# Side-chain swaps in an antibody against a BRCT domain-containing protein

The target was a BRCT domain-containing protein from *Azospirillum ramasamyi*.

Target sequence: MPCPYQPFLAGFVTHSYAFAVTGELTGLSREAVMARILALGGSWHHSVRKDTDYLVVGHAPGATKLDTAAARRAKYGKPDTIDEAQFFAMVAASVGGTTR

Starting antibody Fv, with each chain numbered sequentially: VH: EVQLQESGPSLVKPSQTLSLTCSVTGDSVSINAWSWIRKFPGNKLEYMGYIVALGQTFYHPSLKSRISITRDTSKNQHYLQLSSVTTEDTATYYCANRVTGYWGEGTLVTVSA VL: DIVLTQSPATLSVTPGDSVSLSCRASQSDDIDIHWYQQKSHESPRLLIKYDNILNSGIPSRFSGSGSGTDFTLSINSVETEDFGMYFCQQQKNHLSTFGGGTKLEIK

Structure prediction before any mutation:
């Protein structure tokens, strides 16, 4: 089944964006997510910073990162919080866009 | 054990193209991102650019007209080409894994008439 | 463009001393700093990533701290194997810059 955000993700390029992660992802460690982001040319932020574009939210997320993300989004318009399915769809769109 | 080994000529004449190979063992060139960094006399480091897992490249703006980073995944190697070199390009050249921060041993390249 | 200024340029110490090396960024407090060690005739080795995260296999006498524009690498009880060059690095907008380095040498 295609991702519900498919029109938004058309032409998405992971290397243009910076990511932070909170909570536990299904089947992947935070280190593996970091490695994937960096291998695709993206940026990894260990904490939510002013220029963080996306916060990937897994299971049992930390309140501190969620609170910081919400405050920065209200003030600066980012980061967007996304779940792991949205993150993997972004990665897949980046791969599919280059392999066509 | 992961190993990164730079190789190529140690002496290049001005106006020629500097060509270096990074040979990777214990890791996969196709699934990681790979950087080239150089260290000038006097210990100044310059990050030259990198190639990502999907083959896209990113270059330092001052080098963009002269630099090419490519790879051959079947040989598990990636390459640096720097055209139109001058004596100011004399440096020790390193390849590195952008993901792990692991650097190769480096190779000194002298540009001299 | 972010300029990293490291100080002091040279630090002469006796084994057993505790030391701090400074890295100052030229602009805003929203950057990550990584620290590398390079001994004579060796390649750079990643010590600290993302300001204060110890890289795997690095002794715990190394630590990183700081935020904003001011960052510090601390070595608690310097050992003879620690002498060499230390560089800070930042990565923003895909490419990185390095500081000019601090030479840690035996007194």
């Amino acid at each position: 089944m295609p991702c519900p955000y498919q029109p938004f993700l058309a032409g998405f390029v992971t290397h243009s964006y910076a990511f932070a992660v909170t909570g536990e992802l299904t089947g992947l460690s935070r280190e593996a997510v970091m490695a994937r982001i960096l291998a695709l040319g993206g940026s990894w932020h260990h904490s939510v910073r002013k220029d963080t574009d996306y916060l990937v939210v897994g299971h049992a997320p930390g309140a501190t990162k969620l609170d910081t993300a919400a405050a920065r989004r209200a003030k600066y318009g980012k980061p967007d919080t996304i779940d792991e399915a949205q993150f993997f769809a972004m990665v897949a769109a980046s791969v599919g866009g280059t392999t066509r | 054990e992961v190993q990164l080994q730079e190789s190529g000529p140690s002496l290049v004449k001005p106006s020629q193209t500097l060509s270096l190979t990074c040979s990777v063992t214990g890791d996969s060139v196709s699934i990681n991102a790979w950087s080239w960094i150089r260290k000038f006399p006097g210990n100044k480091l310059e990050y030259m650019g990198y190639i990502v897992a999907l083959g896209q490249t990113f270059y330092h703006p001052s080098l963009k007209s002269r630099i090419s980073i490519t790879r051959d995944t079947s040989k598990n190697q990636h390459y640096l080409q720097l055209s139109s070199v001058t004596t100011e390009d004399t440096a020790t050249y390193y390849c590195a894994n952008r993901v792990t921060g692991y650097w190769g041993e480096g190779t000194l390249v002298t540009v001299s008439a | 463009d972010i300029v990293l200024t490291q100080s002091p340029a040279t630090l002469s110490v006796t084994p057993g001393d505790s030391v701090s090396l400074s890295c100052r960024a030229s602009q805003s407090d929203d950057i990550d700093i990584h620290w590398y060690q390079q001994k004579s005739h060796e390649s750079p080795r990643l010590l600290i990533k993302y300001d204060n995260i110890l890289n795997s296999g690095i002794p715990s006498r190394f630590s990183g701290s700081g935020s904003g524009t001011d960052f510090t690498l601390s070595i608690n009880s310097v050992e003879t194997e620690d002498f060499g060059m230390y560089f800070c690095q930042q990565q923003k907008n895909h490419l990185s810059t390095f500081g000019g380095g601090t030479k840690l040498e035996i007194k």

All structures and binding outcomes below were computed predictions, and none was measured experimentally.

## Heavy-chain Ile31→Glu/Gln56→Asn and light-chain Asp30→Glu

This triple swap merited attention because it improved predicted binding over the starting design. In CDR-L1, Asp30 had formed a salt bridge with target Arg49. The longer Glu30 paired with target Arg72 instead, while hydrogen-bonding to Arg49 through its own backbone. Both acids hydrogen-bonded to the target's Lys50 backbone and lay near the like-charged Asp51.

Heavy-chain position 31 only grazed target Ala39 before and after, and Asn56 lost the hydrogen bond and most of the packing that Gln56 had made with target His15. The reach of Glu30 may have helped, but no swap was tested alone. This mutant became the template, the running best on which further swaps were made.

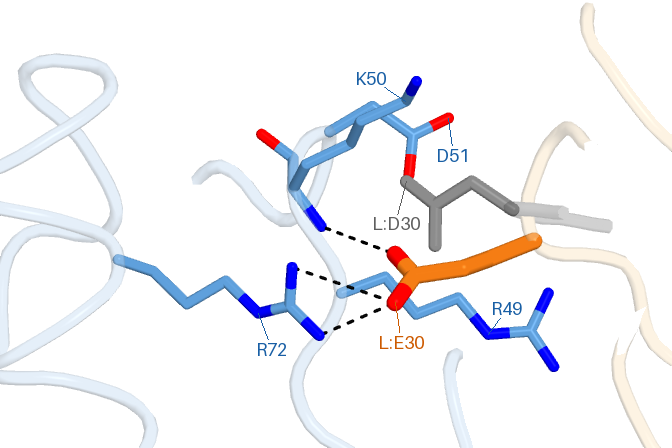
Light-chain Asp30→Glu, with the old side chain in gray, the new one in orange and target Arg49, Lys50, Asp51 and Arg72 in blue. Each close-up shows one of several predicted models, with close polar atoms joined by dashes; only those that persist from model to model count as bonds in the text.

## Light-chain Tyr50→Phe

Given Tyr50→Phe, the antibody was predicted to bind about as well as the template. Both rings at this CDR-L2 position packed against target Met34, Trp44 and His46, suggesting that the hydroxyl contributed little. Tyr50 was retained.

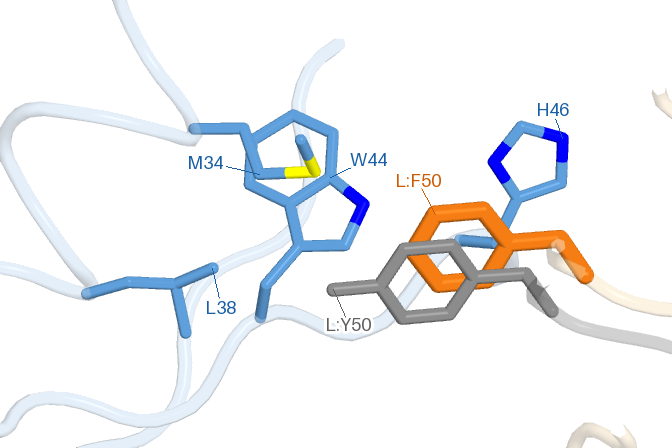
Light-chain Tyr50→Phe with target Met34, Leu38, Trp44 and His46.

## Heavy-chain Val99→Phe

Val99→Phe was expected to weaken the complex greatly. In CDR-H3, Val99 had rested against Ala35, Leu38 and Ala39 on a target helix. The mutant could not be placed reliably on the target, so its contacts were unknown. A phenyl ring was plausibly too bulky for a site suited to valine, and the swap was discarded.

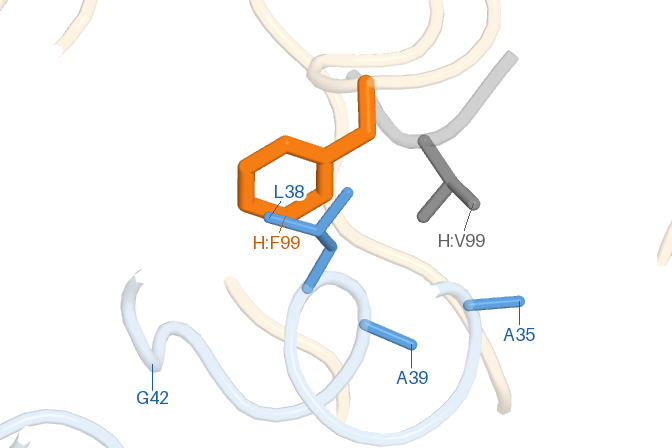
Heavy-chain Val99→Phe, laid onto the template's pose, with target Ala35, Leu38, Ala39 and Gly42.

## Light-chain Ile31→Leu

Ile31→Leu was of interest because it left predicted binding essentially unmoved. Either isomer at this CDR-L1 position only brushed target Arg49, so the change in branching probably had little to act on. The template kept Ile31.

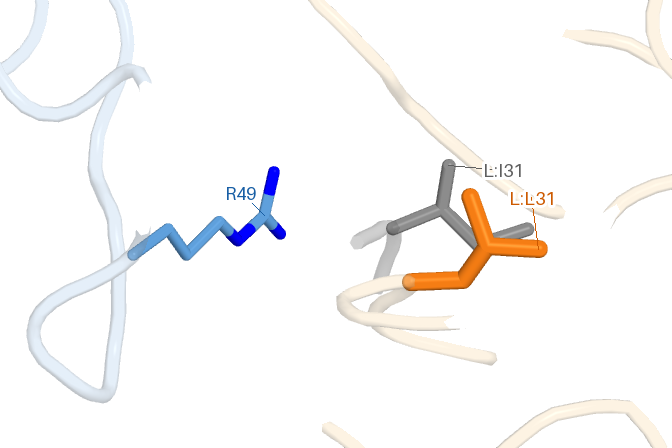
Light-chain Ile31→Leu beside target Arg49.

## Light-chain His94→Asp

With His94→Asp, the antibody was predicted to bind less well. His94, in CDR-L3, had packed against target His15 and hydrogen-bonded to the backbones of His15 and Gly41. Asp94 made no lasting contact. A short carboxylate offers no ring for packing and cannot donate a hydrogen bond to a backbone carbonyl, which may explain the loss. His94 stayed.

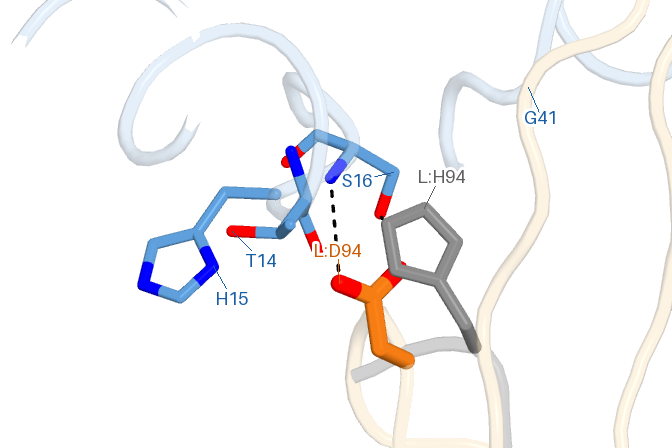
Light-chain His94→Asp with target Thr14, His15, Ser16 and Gly41.

## Heavy-chain Ala33→Pro/Arg98→Lys and light-chain Asp32→Ser

These three swaps together were expected to weaken the complex. In CDR-H1, Pro33 added contact with target Leu38 to the Ala39 packing that alanine had provided. However, Lys98 in CDR-H3 lost arginine's hydrogen bond to the Leu38 backbone, and neutral Ser32 in CDR-L1 lost aspartate's salt bridge with target Arg49. Heavy-chain Val99 also came off Ala39. The losses apparently outweighed the added packing, although no single swap could be blamed. None was kept.

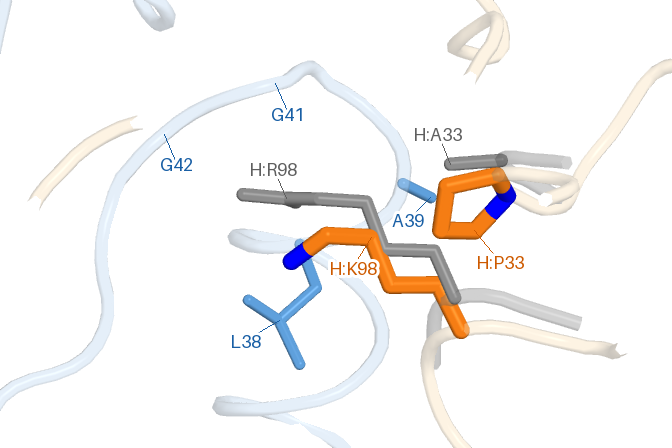
Heavy-chain Ala33→Pro/Arg98→Lys with target Leu38, Ala39, Gly41 and Gly42.

## Heavy-chain Phe58→Val

Phe58→Val was notable for impairing predicted binding. The CDR-H2 ring had packed against target His15, a contact that the smaller valine did not sustain. New hydrogen bonds appeared elsewhere, from light-chain Lys92 to target Arg49 and from light-chain Asn93 to target His45 and Asp51, but evidently did not compensate. The template was unchanged.

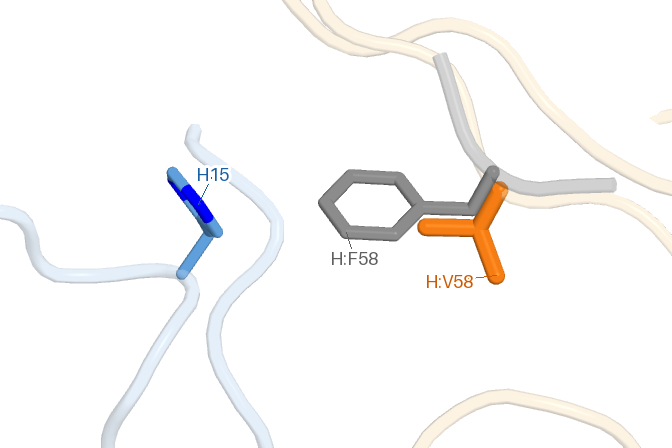
Heavy-chain Phe58→Val beside target His15.

## Light-chain Asn93→Arg

Once given Asn93→Arg, the antibody was predicted to bind better. In the template, this CDR-L3 asparagine had no stable contact with the target. Arg93 formed a salt bridge with target Asp53 and a hydrogen bond to the Asp51 backbone. Its length and positive charge appeared to suit this acidic loop, despite the nearby positive charge of target Lys78. The mutant became the new template.

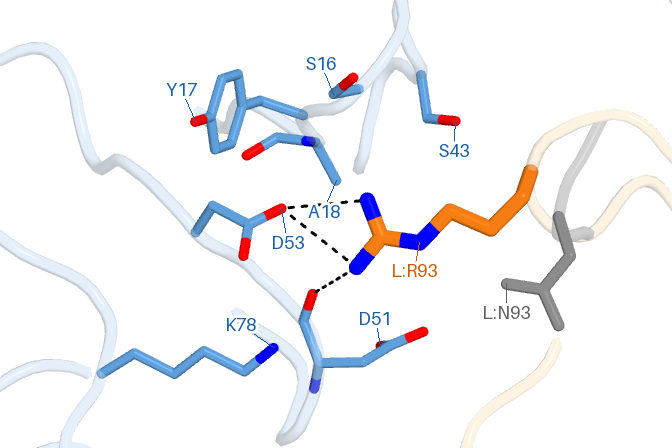
Light-chain Asn93→Arg with target Ser16, Tyr17, Ala18, Ser43, Asp51, Asp53 and Lys78.

## Heavy-chain Arg98→Tyr

Arg98→Tyr was expected to leave the strength of the complex about the same. In this template, Arg98 hydrogen-bonded to the backbones of target Leu38 and Gly42, at the end of the helix. Tyr98 packed against Leu38 instead. Ring packing may have offset the lost bonds, but with no gain, Arg98 was retained.

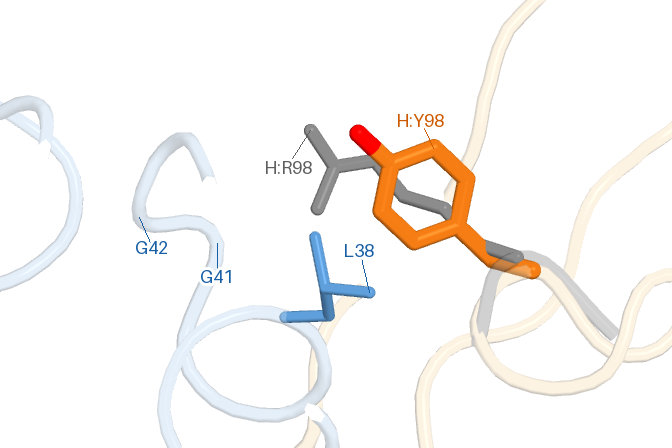
Heavy-chain Arg98→Tyr with target Leu38, Gly41 and Gly42.

## Light-chain Tyr50→Leu

Tyr50→Leu was informative because it made no clear difference to predicted binding. Leu50 still packed against target Trp44 and His46 but no longer against Met34. Light-chain Asp32 gained a hydrogen bond to the His46 backbone, while heavy-chain Ala53 lost its packing against target Ala39. An aromatic ring thus seemed dispensable here, although the template kept its tyrosine.

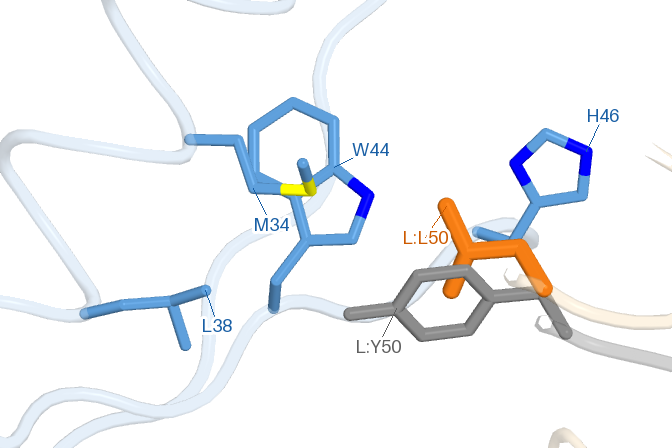
Light-chain Tyr50→Leu with target Met34, Leu38, Trp44 and His46.

## Heavy-chain Val99→Tyr

An antibody carrying Val99→Tyr was predicted to bind far worse. Tyr99 packed against target Ala35 and Leu38 but lost valine's contact with Ala39. That loss alone hardly explained so large a drop. Together with the phenylalanine result, it suggested that a large ring did not fit well against this helix. The swap was rejected.

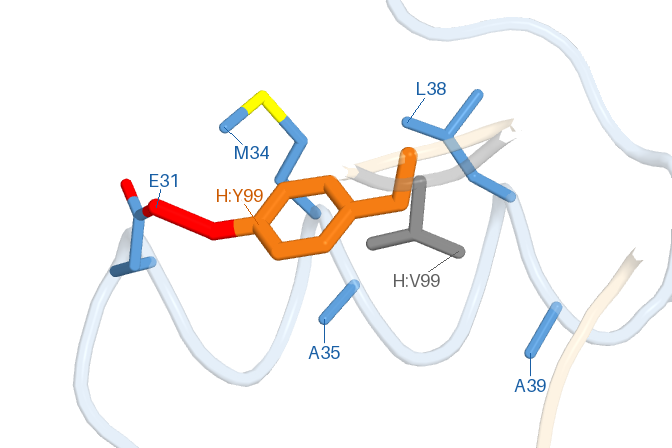
Heavy-chain Val99→Tyr with target Glu31, Met34, Ala35, Leu38 and Ala39.

## Light-chain Arg93→Ile

Arg93→Ile was expected to weaken the complex sharply. Isoleucine, with neither a charge nor a side-chain donor, lost the salt bridge to target Asp53 and the hydrogen bond to the Asp51 backbone, and held no contact in their place. Neighboring His94 also stopped packing against target His15, although heavy-chain Leu54 gained contact with target Ser94. Arginine had now outperformed both asparagine and isoleucine, supporting a need for a long, positive side chain. It was kept.

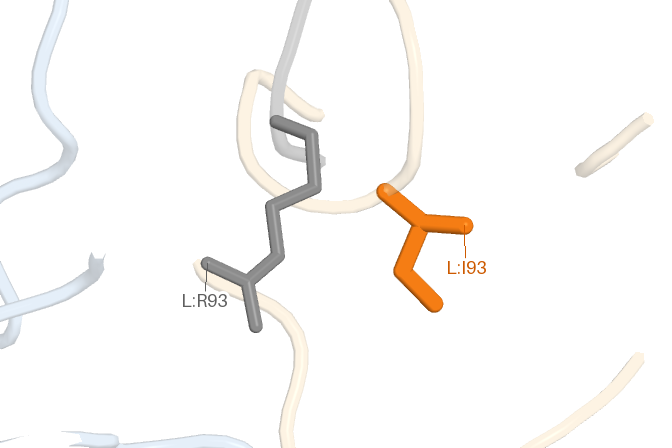
Light-chain Arg93→Ile, with the template laid onto the mutant's pose and no target residue near enough to be drawn.

## Heavy-chain Val52→Thr

Val52→Thr drew attention because it improved predicted binding. In CDR-H2, Val52 had packed against target Leu40 and Gly41. Thr52 kept only Leu40, and heavy-chain Tyr50 took up the packing against Gly41. Threonine is close to valine in shape but more polar, which may suit a site beside exposed backbone. Its hydroxyl showed no hydrogen bond to the target, however, so the contacts did not fully explain the gain. This mutant became the template.

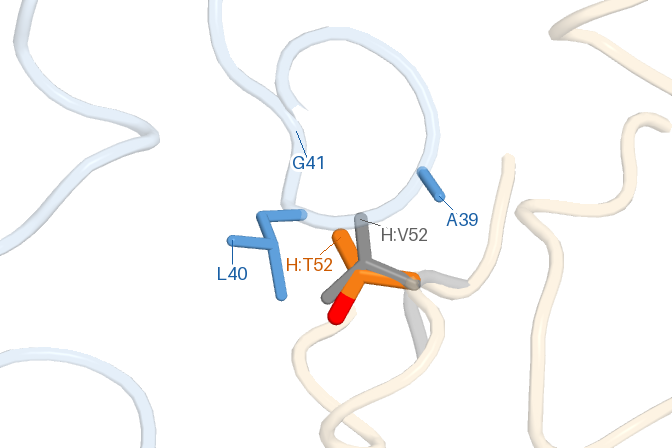
Heavy-chain Val52→Thr with target Ala39, Leu40 and Gly41.

## Light-chain Tyr50→Trp

With Tyr50→Trp, the antibody was predicted to bind much as before. The larger indole packed against the same target residues, Met34, Trp44 and His46. This patch appeared to accept hydrophobic side chains of varied size without rewarding extra bulk. Tyr50 remained.

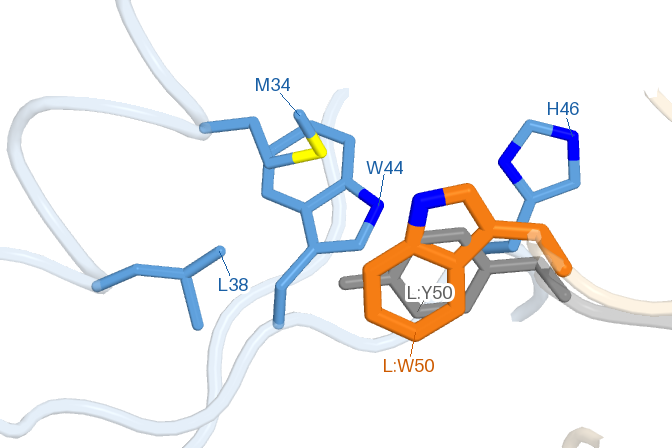
Light-chain Tyr50→Trp with target Met34, Leu38, Trp44 and His46.

## Heavy-chain Glu31→Tyr/Gly55→Asn and light-chain Asp32→Leu

This combination was expected to weaken the complex substantially. In CDR-H1, Glu31 had only skimmed target Ala39, whereas Tyr31 packed against the target's C-terminal Arg100 and hydrogen-bonded to its backbone. Position 55 in CDR-H2 made no persistent contact as either residue. Leu32 lost aspartate's salt bridge with target Arg49 and just grazed Trp44.

Elsewhere, heavy-chain Tyr50 lost its packing and hydrogen bond with target Gly41, and light-chain Glu30 lost its hydrogen bond to the target's Lys50 backbone. Removing the Asp32 charge was one plausible cause, but the effects could not be separated. All three swaps were discarded.

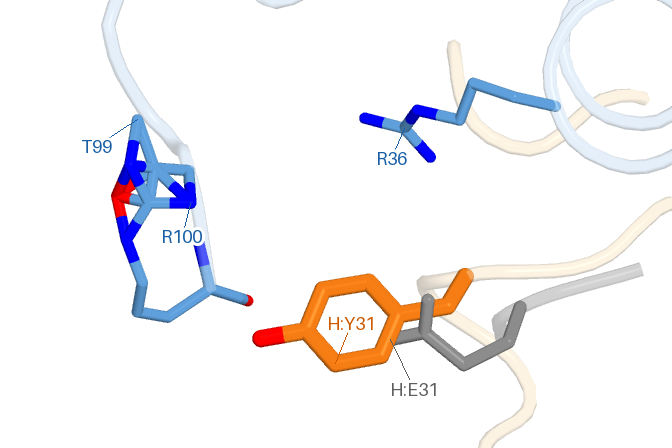
Heavy-chain Glu31→Tyr with target Arg36, Thr99 and Arg100.

## Heavy-chain Phe58→Leu

Phe58→Leu was instructive because it reduced predicted binding. Like valine, leucine failed to maintain the packing against target His15, and heavy-chain Tyr50 also lost its packing against target Gly41. Hydrophobicity alone seemed insufficient, pointing to the reach or flat face of the ring. Phe58 was retained.

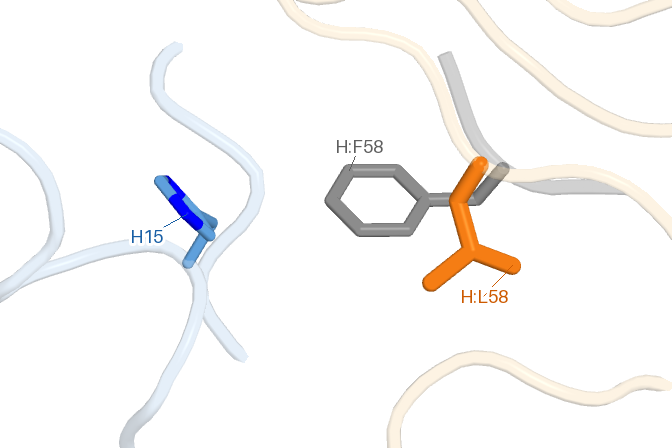
Heavy-chain Phe58→Leu beside target His15.

## The final design

The best design carried heavy-chain Ile31→Glu/Val52→Thr/Gln56→Asn and light-chain Asp30→Glu/Asn93→Arg. It was predicted to bind far better than the starting antibody, with a confidently modelled interface.

Final sequence: VH: EVQLQESGPSLVKPSQTLSLTCSVTGDSVSENAWSWIRKFPGNKLEYMGYITALGNTFYHPSLKSRISITRDTSKNQHYLQLSSVTTEDTATYYCANRVTGYWGEGTLVTVSA VL: DIVLTQSPATLSVTPGDSVSLSCRASQSDEIDIHWYQQKSHESPRLLIKYDNILNSGIPSRFSGSGSGTDFTLSINSVETEDFGMYFCQQQKRHLSTFGGGTKLEIK

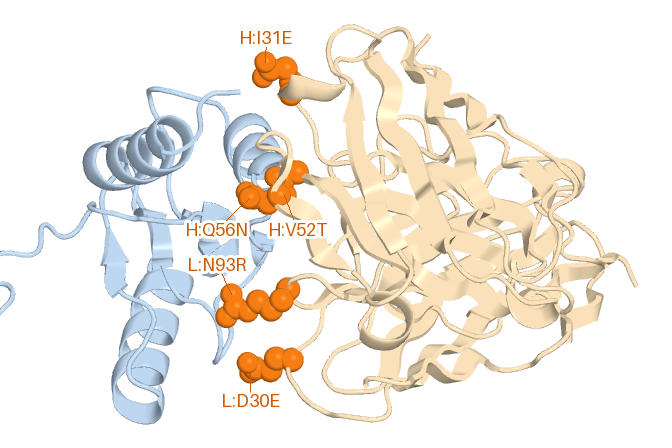
The whole final complex, with the target in pale blue, the antibody in pale orange and the side chains that differ from the start as orange spheres.

## What the predictions favored for this target

Against the target helix bearing Ala35, Leu38 and Ala39, the predictions favored a compact hydrophobic side chain, valine, at heavy-chain 99. Heavy-chain Ala33, Ala53 and Leu54 completed the packing around target Ala39 and Leu40, with Ala53 adding a backbone hydrogen bond. Threonine was preferred to valine at heavy-chain 52, beside heavy-chain Tyr50 on target Gly41. At target His15, the predictions favored rings: phenylalanine at heavy-chain 58 and the hydrogen-bonding histidine at light-chain 94.

The target's charged loop called for complementary charges. Arginine at light-chain 93, paired with target Asp53, had the clearest support. Light-chain Glu30 and Asp32 paired with target Arg72 and Arg49, respectively, although both positions were changed only in combination with others. There was more latitude at light-chain 50, where Tyr, Phe, Leu and Trp fared alike, and at heavy-chain 98, which accepted Arg or Tyr.

The predictions argued against large aromatics at heavy-chain 99, smaller aliphatic residues at heavy-chain 58, aspartate at light-chain 94, isoleucine at light-chain 93 and, less certainly, removal of the negative charge at light-chain 32.